# Mutating an antibody Fv against a bacterial divalent cation tolerance protein

The target, a periplasmic divalent cation tolerance protein: MSSPPPLRLLFSTCPDPASAARIAQVLVEERLAACVSRLPGVHATYRWQDVVEQAEEVLLLIKTAADRIPALQQRLCELHPFDLPELIELEVAGGLPAYLQWVYAETREEP

The starting Fv: VH: QVQLQQSGPELEKPGASVKISCKASGYNFGNSSMNWVKQSHGKSLEWIGLIYIFIDSISYNQKFRGKATLTVDKSSSTAYMDLLSLTSEDSAVYFCARKSEDHRGFAYWGSGTPVTVSS VL: DIELTQSPAIMSASPGEKVTMTCSASSSLFDIHWYQQKSGTSPKRWIYDTSKLASGVPGRFSGSGSGNSYSLTISSVEAEDDATYYCQQWDKPPYTFGSGTKVEIK

In silico complex, binder last:
Amino acid sequence: MSSPPPLRLLFSTCPDPASAARIAQVLVEERLAACVSRLPGVHATYRWQDVVEQAEEVLLLIKTAADRIPALQQRLCELHPFDLPELIELEVAGGLPAYLQWVYAETREEP
Amino acid sequence: QVQLQQSGPELEKPGASVKISCKASGYNFGNSSMNWVKQSHGKSLEWIGLIYIFIDSISYNQKFRGKATLTVDKSSSTAYMDLLSLTSEDSAVYFCARKSEDHRGFAYWGSGTPVTVSS
Amino acid sequence: DIELTQSPAIMSASPGEKVTMTCSASSSLFDIHWYQQKSGTSPKRWIYDTSKLASGVPGRFSGSGSGNSYSLTISSVEAEDDATYYCQQWDKPPYTFGSGTKVEIK
Repeated sequence: MSSPPPLRLLFSTCPDPASAARIAQVLVEERLAACVSRLPGVHATYRWQDVVEQAEEVLLLIKTAADRIPALQQRLCELHPFDLPELIELEVAGGLPAYLQWVYAETREEP
Repeated sequence: QVQLQQSGPELEKPGASVKISCKASGYNFGNSSMNWVKQSHGKSLEWIGLIYIFIDSISYNQKFRGKATLTVDKSSSTAYMDLLSLTSEDSAVYFCARKSEDHRGFAYWGSGTPVTVSS
Repeated sequence: DIELTQSPAIMSASPGEKVTMTCSASSSLFDIHWYQQKSGTSPKRWIYDTSKLASGVPGRFSGSGSGNSYSLTISSVEAEDDATYYCQQWDKPPYTFGSGTKVEIK
């Protein structure tokens, strides 16, 4: 029996709740993520073309396995309204073993 | 001002290949994607594929795998499509197309490149 | 592949008439996008995300629908609306188009 791949937590942001909901739905349905949490009320401050700007966004917290990320990245680009979407990857150092196993199991490609 | 300038009409023989260009201006080409669409005379539009320039990733419509090859030259902000082993069924107008920065759907279209394959 | 069926293929209308065309999908979609194409020109994005008008599109155009059934309506057609209208899905590649609805203004 091979060891399961490492797990990852990903951050992405959407400009509106509808986009966030669409992306979350598809990523879970297609087993690219086990869970996508959507956090509204995010206020971003950033520099764009030498101007400091503000935007209200929805944060996506995406729980998945490392071996799914190339496909997830591709699918996110397909679904996301932005030309260059945010996607930041963090390693999962540990957690409740049953929960981590659930994340792995729910991100396997179905035959 | 976003512009997509395509190469001119092509007349080719069956079995030949053709390379179509799409020169982009007015936006950050390297942080975007480029799509290609076929329109046969009097028929609907068919999505051929796209290249995500910022991650060097290509997605093809399975129907066009082995027929079309998508490439880019970042230094000239130019996307290319090669059509291989031409047949009369490849006679069409070919468009490059791009979504807007912040919305889905093809906001920007090239003027189209007619390709005619003689019988 | 997700198939999009547009109806009717061709319609005629007189200036001032209301026209409605449909786009039916083989799978439930989140949104549909519409393009207008006049003879000899490139398509133009017309309606995106089902109901949002692209910049410069007259207010007489509207889009609606959900799931498997979508429509484009022109509340009072004008001569400049003589064109072919295509729907497109962006839920899953290949990003398929409908076969088009040709609107002819008498």

The site spans helical target residues around R22–V26 and Q73–L79, plus the loop H80–L84. Binder residues are marked VH or VL, and unmarked residues belong to the target. Numbering runs sequentially along each chain, without an antibody scheme.

All structures and outcomes here are model predictions, not experimental results. Each step mutates the baseline, the best design so far.

## Step 1: VL F30R

VL F30, in CDR-L1, rests against R22, Q25 and V26. The prediction for VL F30R is reduced affinity, so the baseline stays. The complex cannot be modelled with confidence. Losing the ring and placing a positive charge near R22 are plausible causes.

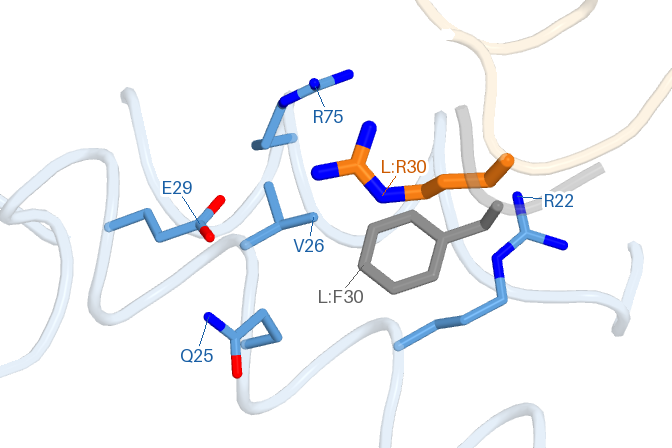
VL F30R near target R22, Q25 and V26, with the old side chain gray, the new one orange and target residues blue. Only one of the repeated predictions is pictured each time, with dashes for its possible hydrogen bonds; only those that persist from model to model count as bonds in the text.

## Step 2: VH F54M and VL Y95F

VH F54, in CDR-H2, contacts C77 and L84, while VL Y95, in CDR-L3, lies against E78. Relative to the baseline, the pair strengthens the predicted association, and both mutations are carried forward. The methionine keeps L84, the phenylalanine keeps E78, and VH Y52 gains contact with E78. Subtle repacking may be responsible, but neither mutation can be credited alone.

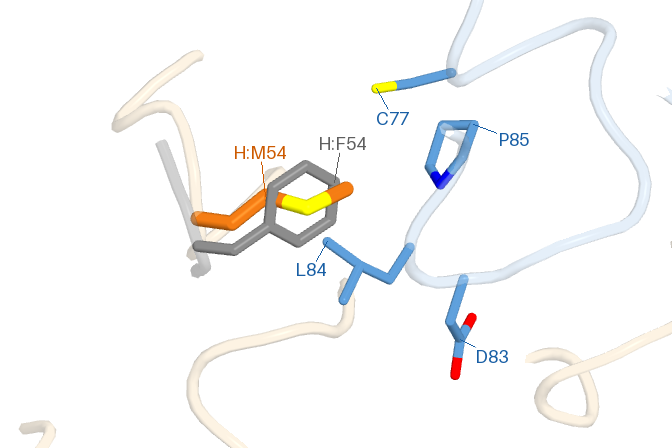
VH F54M near target C77, D83, L84 and P85.

## Step 3: VH I55T and VH E101Y

VH I55 touches Q73 and Q74. VH E101, in CDR-H3, contacts W48 and shares a backbone hydrogen bond with D83. Benchmarked against the baseline, this variant ranks far lower for predicted binding and is dropped. No reliable binding geometry emerges. Threonine offers less nonpolar surface and tyrosine adds bulk, so either could be responsible.

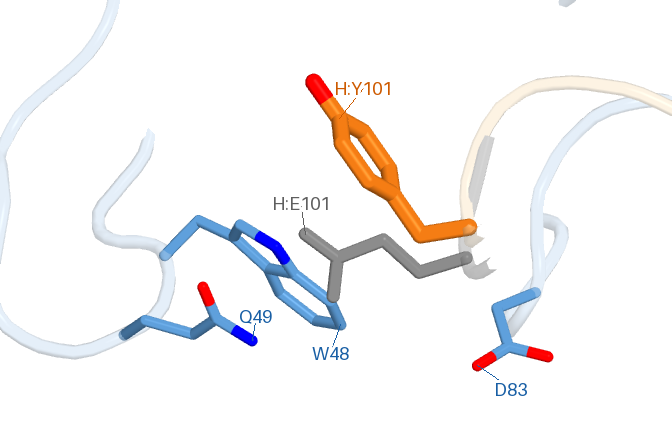
VH E101Y near target W48, Q49 and D83.

## Step 4: VH S57W

VH S57, in CDR-H2, hydrogen-bonds to Q74. Once VH S57W is made, the modelled interaction is undermined, and serine stays. Tryptophan still bonds to Q74 and leans against it, but VH Y52 loses Q74 and VH S32 loses a hydrogen bond to D83. The large ring may crowd its neighbours.

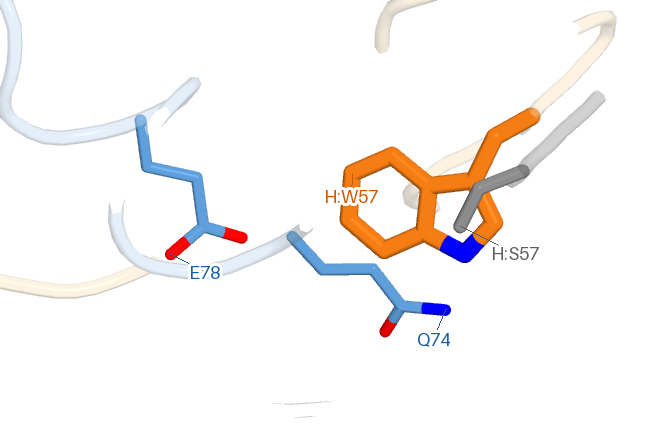
VH S57W near target Q74 and E78.

## Step 5: VH I55P

VH I55 lies against Q73 and Q74. The VH I55P variant, set against the baseline, is predicted to be a weaker binder and is discarded. Proline makes no lasting target contact, VH Y52 loses side-chain contact with Q74 and E78, and the VH S32 bond disappears. Isoleucine's shape probably helps seat CDR-H2 on the helix.

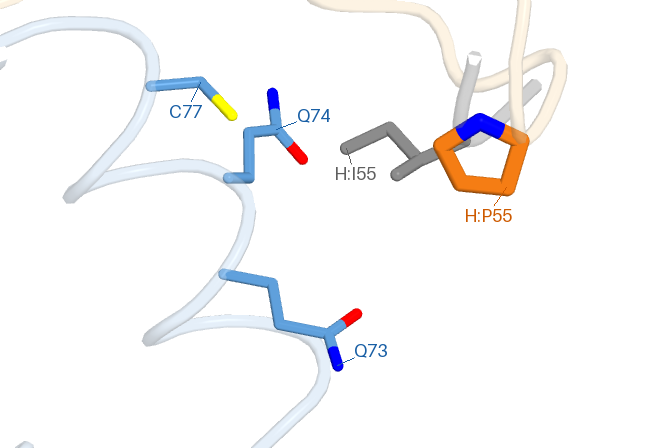
VH I55P near target Q73, Q74 and C77.

## Step 6: VL K92Y and VL P93V

In CDR-L3, VL K92 grazes R75 and VL P93 sits against E78. The pair is predicted to reduce affinity, so neither is kept. Both new side chains only brush the target. VH S59 and VL W90 gain hydrogen bonds to E78, while the VH S32 bond and VL D31's salt bridge with R22 vanish. Removing proline may loosen the loop, though the mutations' effects cannot be separated.

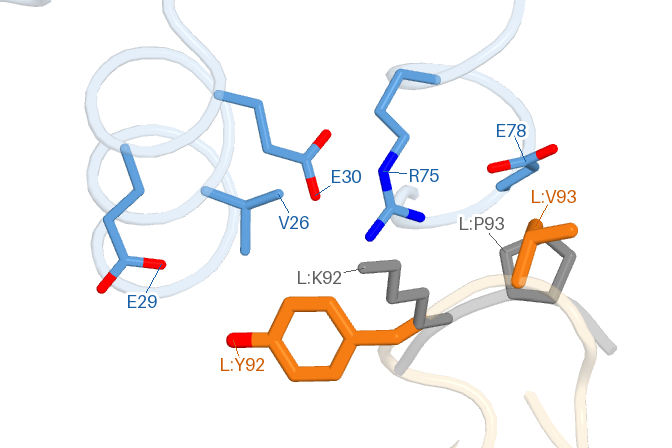
VL K92Y and VL P93V near target V26, E29, E30, R75 and E78.

## Step 7: VH S100I

VH S100, in CDR-H3, only skims P81 and D83. Relative to the baseline, VH S100I greatly weakens the predicted association and is rejected. The model cannot place the Fv with confidence. Such light contacts do not explain this, but a bulky, branched residue may distort a loop whose backbone bonds to the target.

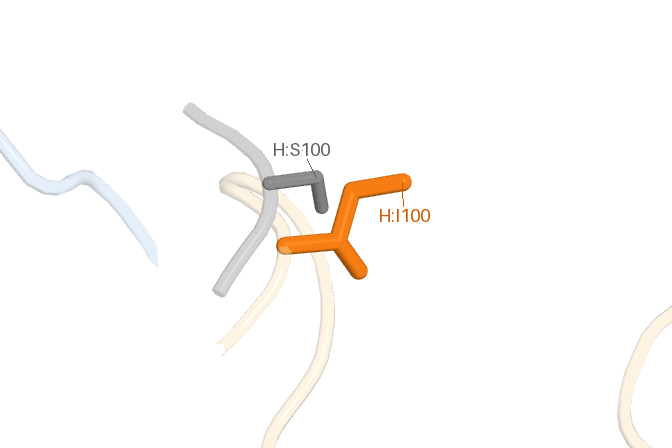
VH S100I, with no target residue close enough to be drawn.

## Step 8: VL F30I

VL F30 spans R22, Q25 and V26. Benchmarked against the baseline, VL F30I ranks lower for predicted binding, so phenylalanine remains. Isoleucine reaches only R22, and VH R104 loses its packing there, although VH E101 gains a hydrogen bond to Q49. Together with step 1, this suggests that the ring's broad face matters beyond simple hydrophobicity.

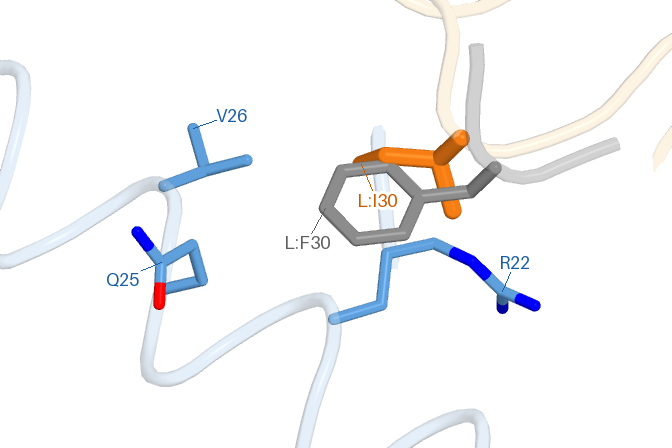
VL F30I near target R22, Q25 and V26.

## Step 9: VH S32N

VH S32, in CDR-H1, hydrogen-bonds to D83. Once VH S32N is made, the modelled interaction is severely undermined, and the baseline stands. Asparagine keeps the bond and adds contact with D83, so the contacts do not explain the drop. Space here may simply be tight.

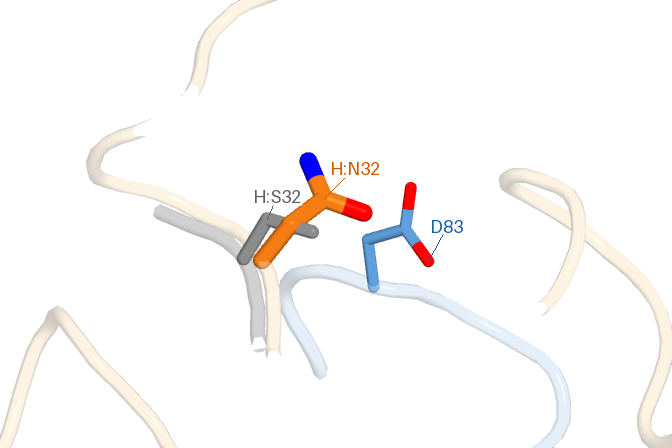
VH S32N near target D83.

## Step 10: VH E101P

VH E101 touches W48 and D83 and bonds to the D83 backbone. Set against the baseline, the VH E101P variant is predicted to bind about equally and is not adopted. The backbone bond survives, while the side-chain contacts, the VH S32 bond and the VL D31 salt bridge go. The main chain seems to matter more here than the glutamate.

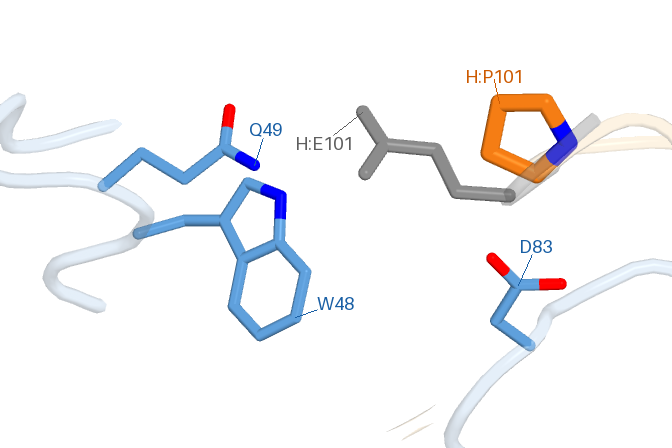
VH E101P near target W48, Q49 and D83.

## Step 11: VH Y52M and VH I58N

In CDR-H2, VH Y52 covers Q74, C77 and E78 and bonds to the E78 backbone, while VH I58 grazes Q74. The pair is predicted to be roughly affinity-neutral, leaving the baseline unchanged. Methionine retains Q74 and E78 without the bond, and asparagine stays peripheral. The VH S32 bond disappears again, so its loss alone probably explains little.

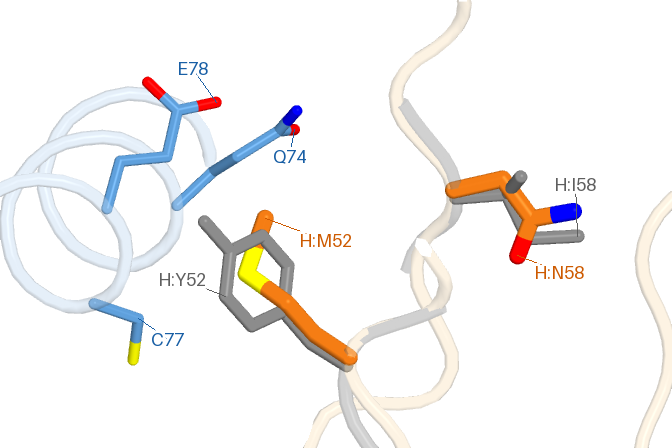
VH Y52M and VH I58N near target Q74, C77 and E78.

## Step 12: VH S57R and VL F95M

VH S57 bonds to Q74, and VL F95 rests against E78. Relative to the baseline, the pair weakens the predicted association and is set aside. Arginine keeps the bond and reaches P70, but methionine and VL P93 both lose E78, and the VH S32 bond goes. Bulk at VH 57, poorer coverage of E78, or both may be responsible.

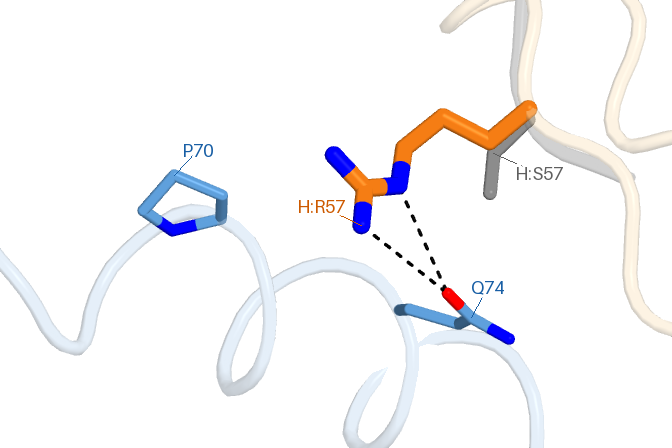
VH S57R near target P70 and Q74.

## Step 13: VL D91Y

VL D91, in CDR-L3, hydrogen-bonds to R75 through its backbone. Benchmarked against the baseline, VL D91Y ranks higher for predicted binding and is carried forward. Tyrosine keeps that bond, takes over V26 from VL F30 and hydrogen-bonds to E29. VH R104 gains P81 and VL W90 bonds to the E78 backbone, while VL P93 loses E78. A ring with a hydroxyl probably suits this mixed nonpolar and acidic patch better than a negative charge.

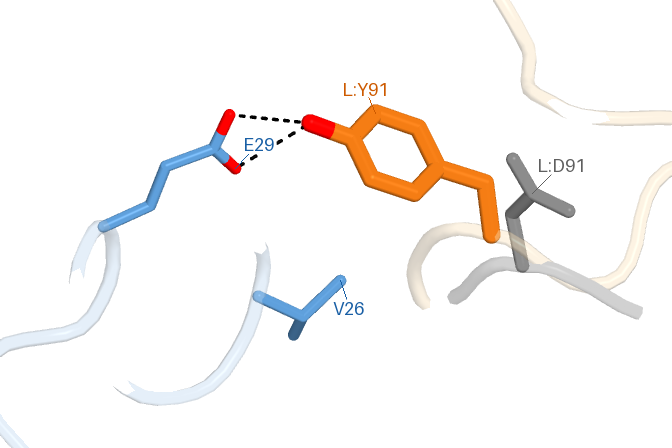
VL D91Y near target V26 and E29.

## Step 14: VH S59R

VH S59, in CDR-H2, only brushes Q74 and E78. Once VH S59R is made, the modelled interaction is strengthened, giving a new baseline. Arginine lies against E78 and forms a salt bridge with it, and VH I58 gains a backbone hydrogen bond to Q74. These gains apparently outweigh repulsion from nearby R75.

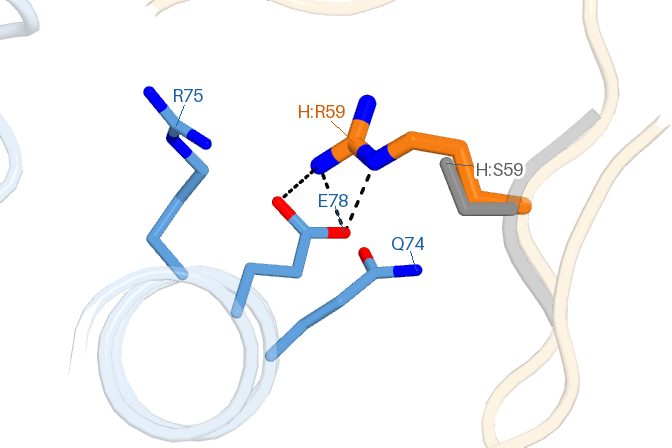
VH S59R near target Q74, R75 and E78.

## Step 15: VH I55M and VH R59S

VH I55 contacts Q73, and VH R59 pairs with E78. Set against the baseline, this variant is predicted to be a far weaker binder and is dropped. Methionine shifts to C77, serine gives up the salt bridge, and hydrogen bonds from VH S32, Y52 and I58 disappear. Undoing step 14 likely contributes, while methionine's share is unknown.

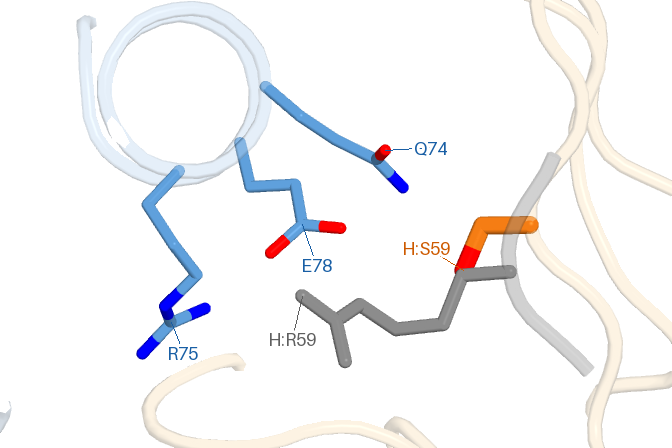
VH R59S near target Q74, R75 and E78.

## What this target wants from a binder

The best design comes from step 14 and carries VH F54M, VH S59R, VL D91Y and VL Y95F. It has a confidently modelled interface and is predicted to bind far better than the start.

The final Fv: VH: QVQLQQSGPELEKPGASVKISCKASGYNFGNSSMNWVKQSHGKSLEWIGLIYIMIDSIRYNQKFRGKATLTVDKSSSTAYMDLLSLTSEDSAVYFCARKSEDHRGFAYWGSGTPVTVSS VL: DIELTQSPAIMSASPGEKVTMTCSASSSLFDIHWYQQKSGTSPKRWIYDTSKLASGVPGRFSGSGSGNSYSLTISSVEAEDDATYYCQQWYKPPFTFGSGTKVEIK

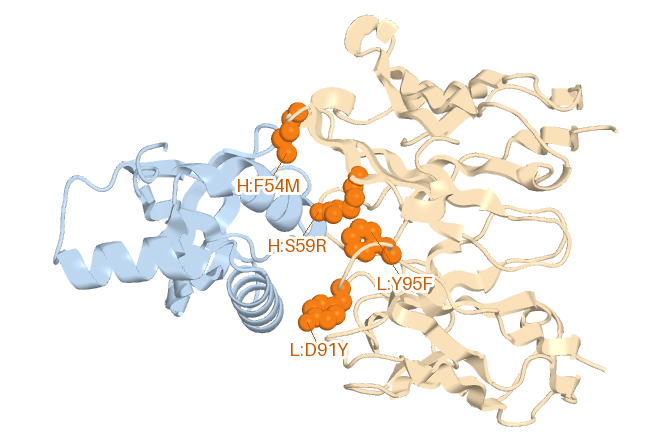
The final complex, with the target pale blue, the binder pale orange and side chains that differ from the start as orange spheres.

The predictions favor an aromatic ring at VL 30 against R22 and Q25, tyrosine at VL 91 for V26 and E29, and arginine at VH 59 for E78. Nonpolar contacts complete the fit: VH I55 with Q73, VH M54 with L84 and VL F95 with E78, though the last two were only introduced together.

CDR-H3 holds P81 and D83 through backbone hydrogen bonds, supported by salt bridges from VH R98 and VH K99 to D83. The glutamate at VH 101 and the tyrosine at VH 52 appear more replaceable.

The predictions favor keeping small serines at VH 32, 57 and 100. They argue against enlarging those residues, putting proline at VH 55, or replacing the VL 30 ring with arginine or isoleucine.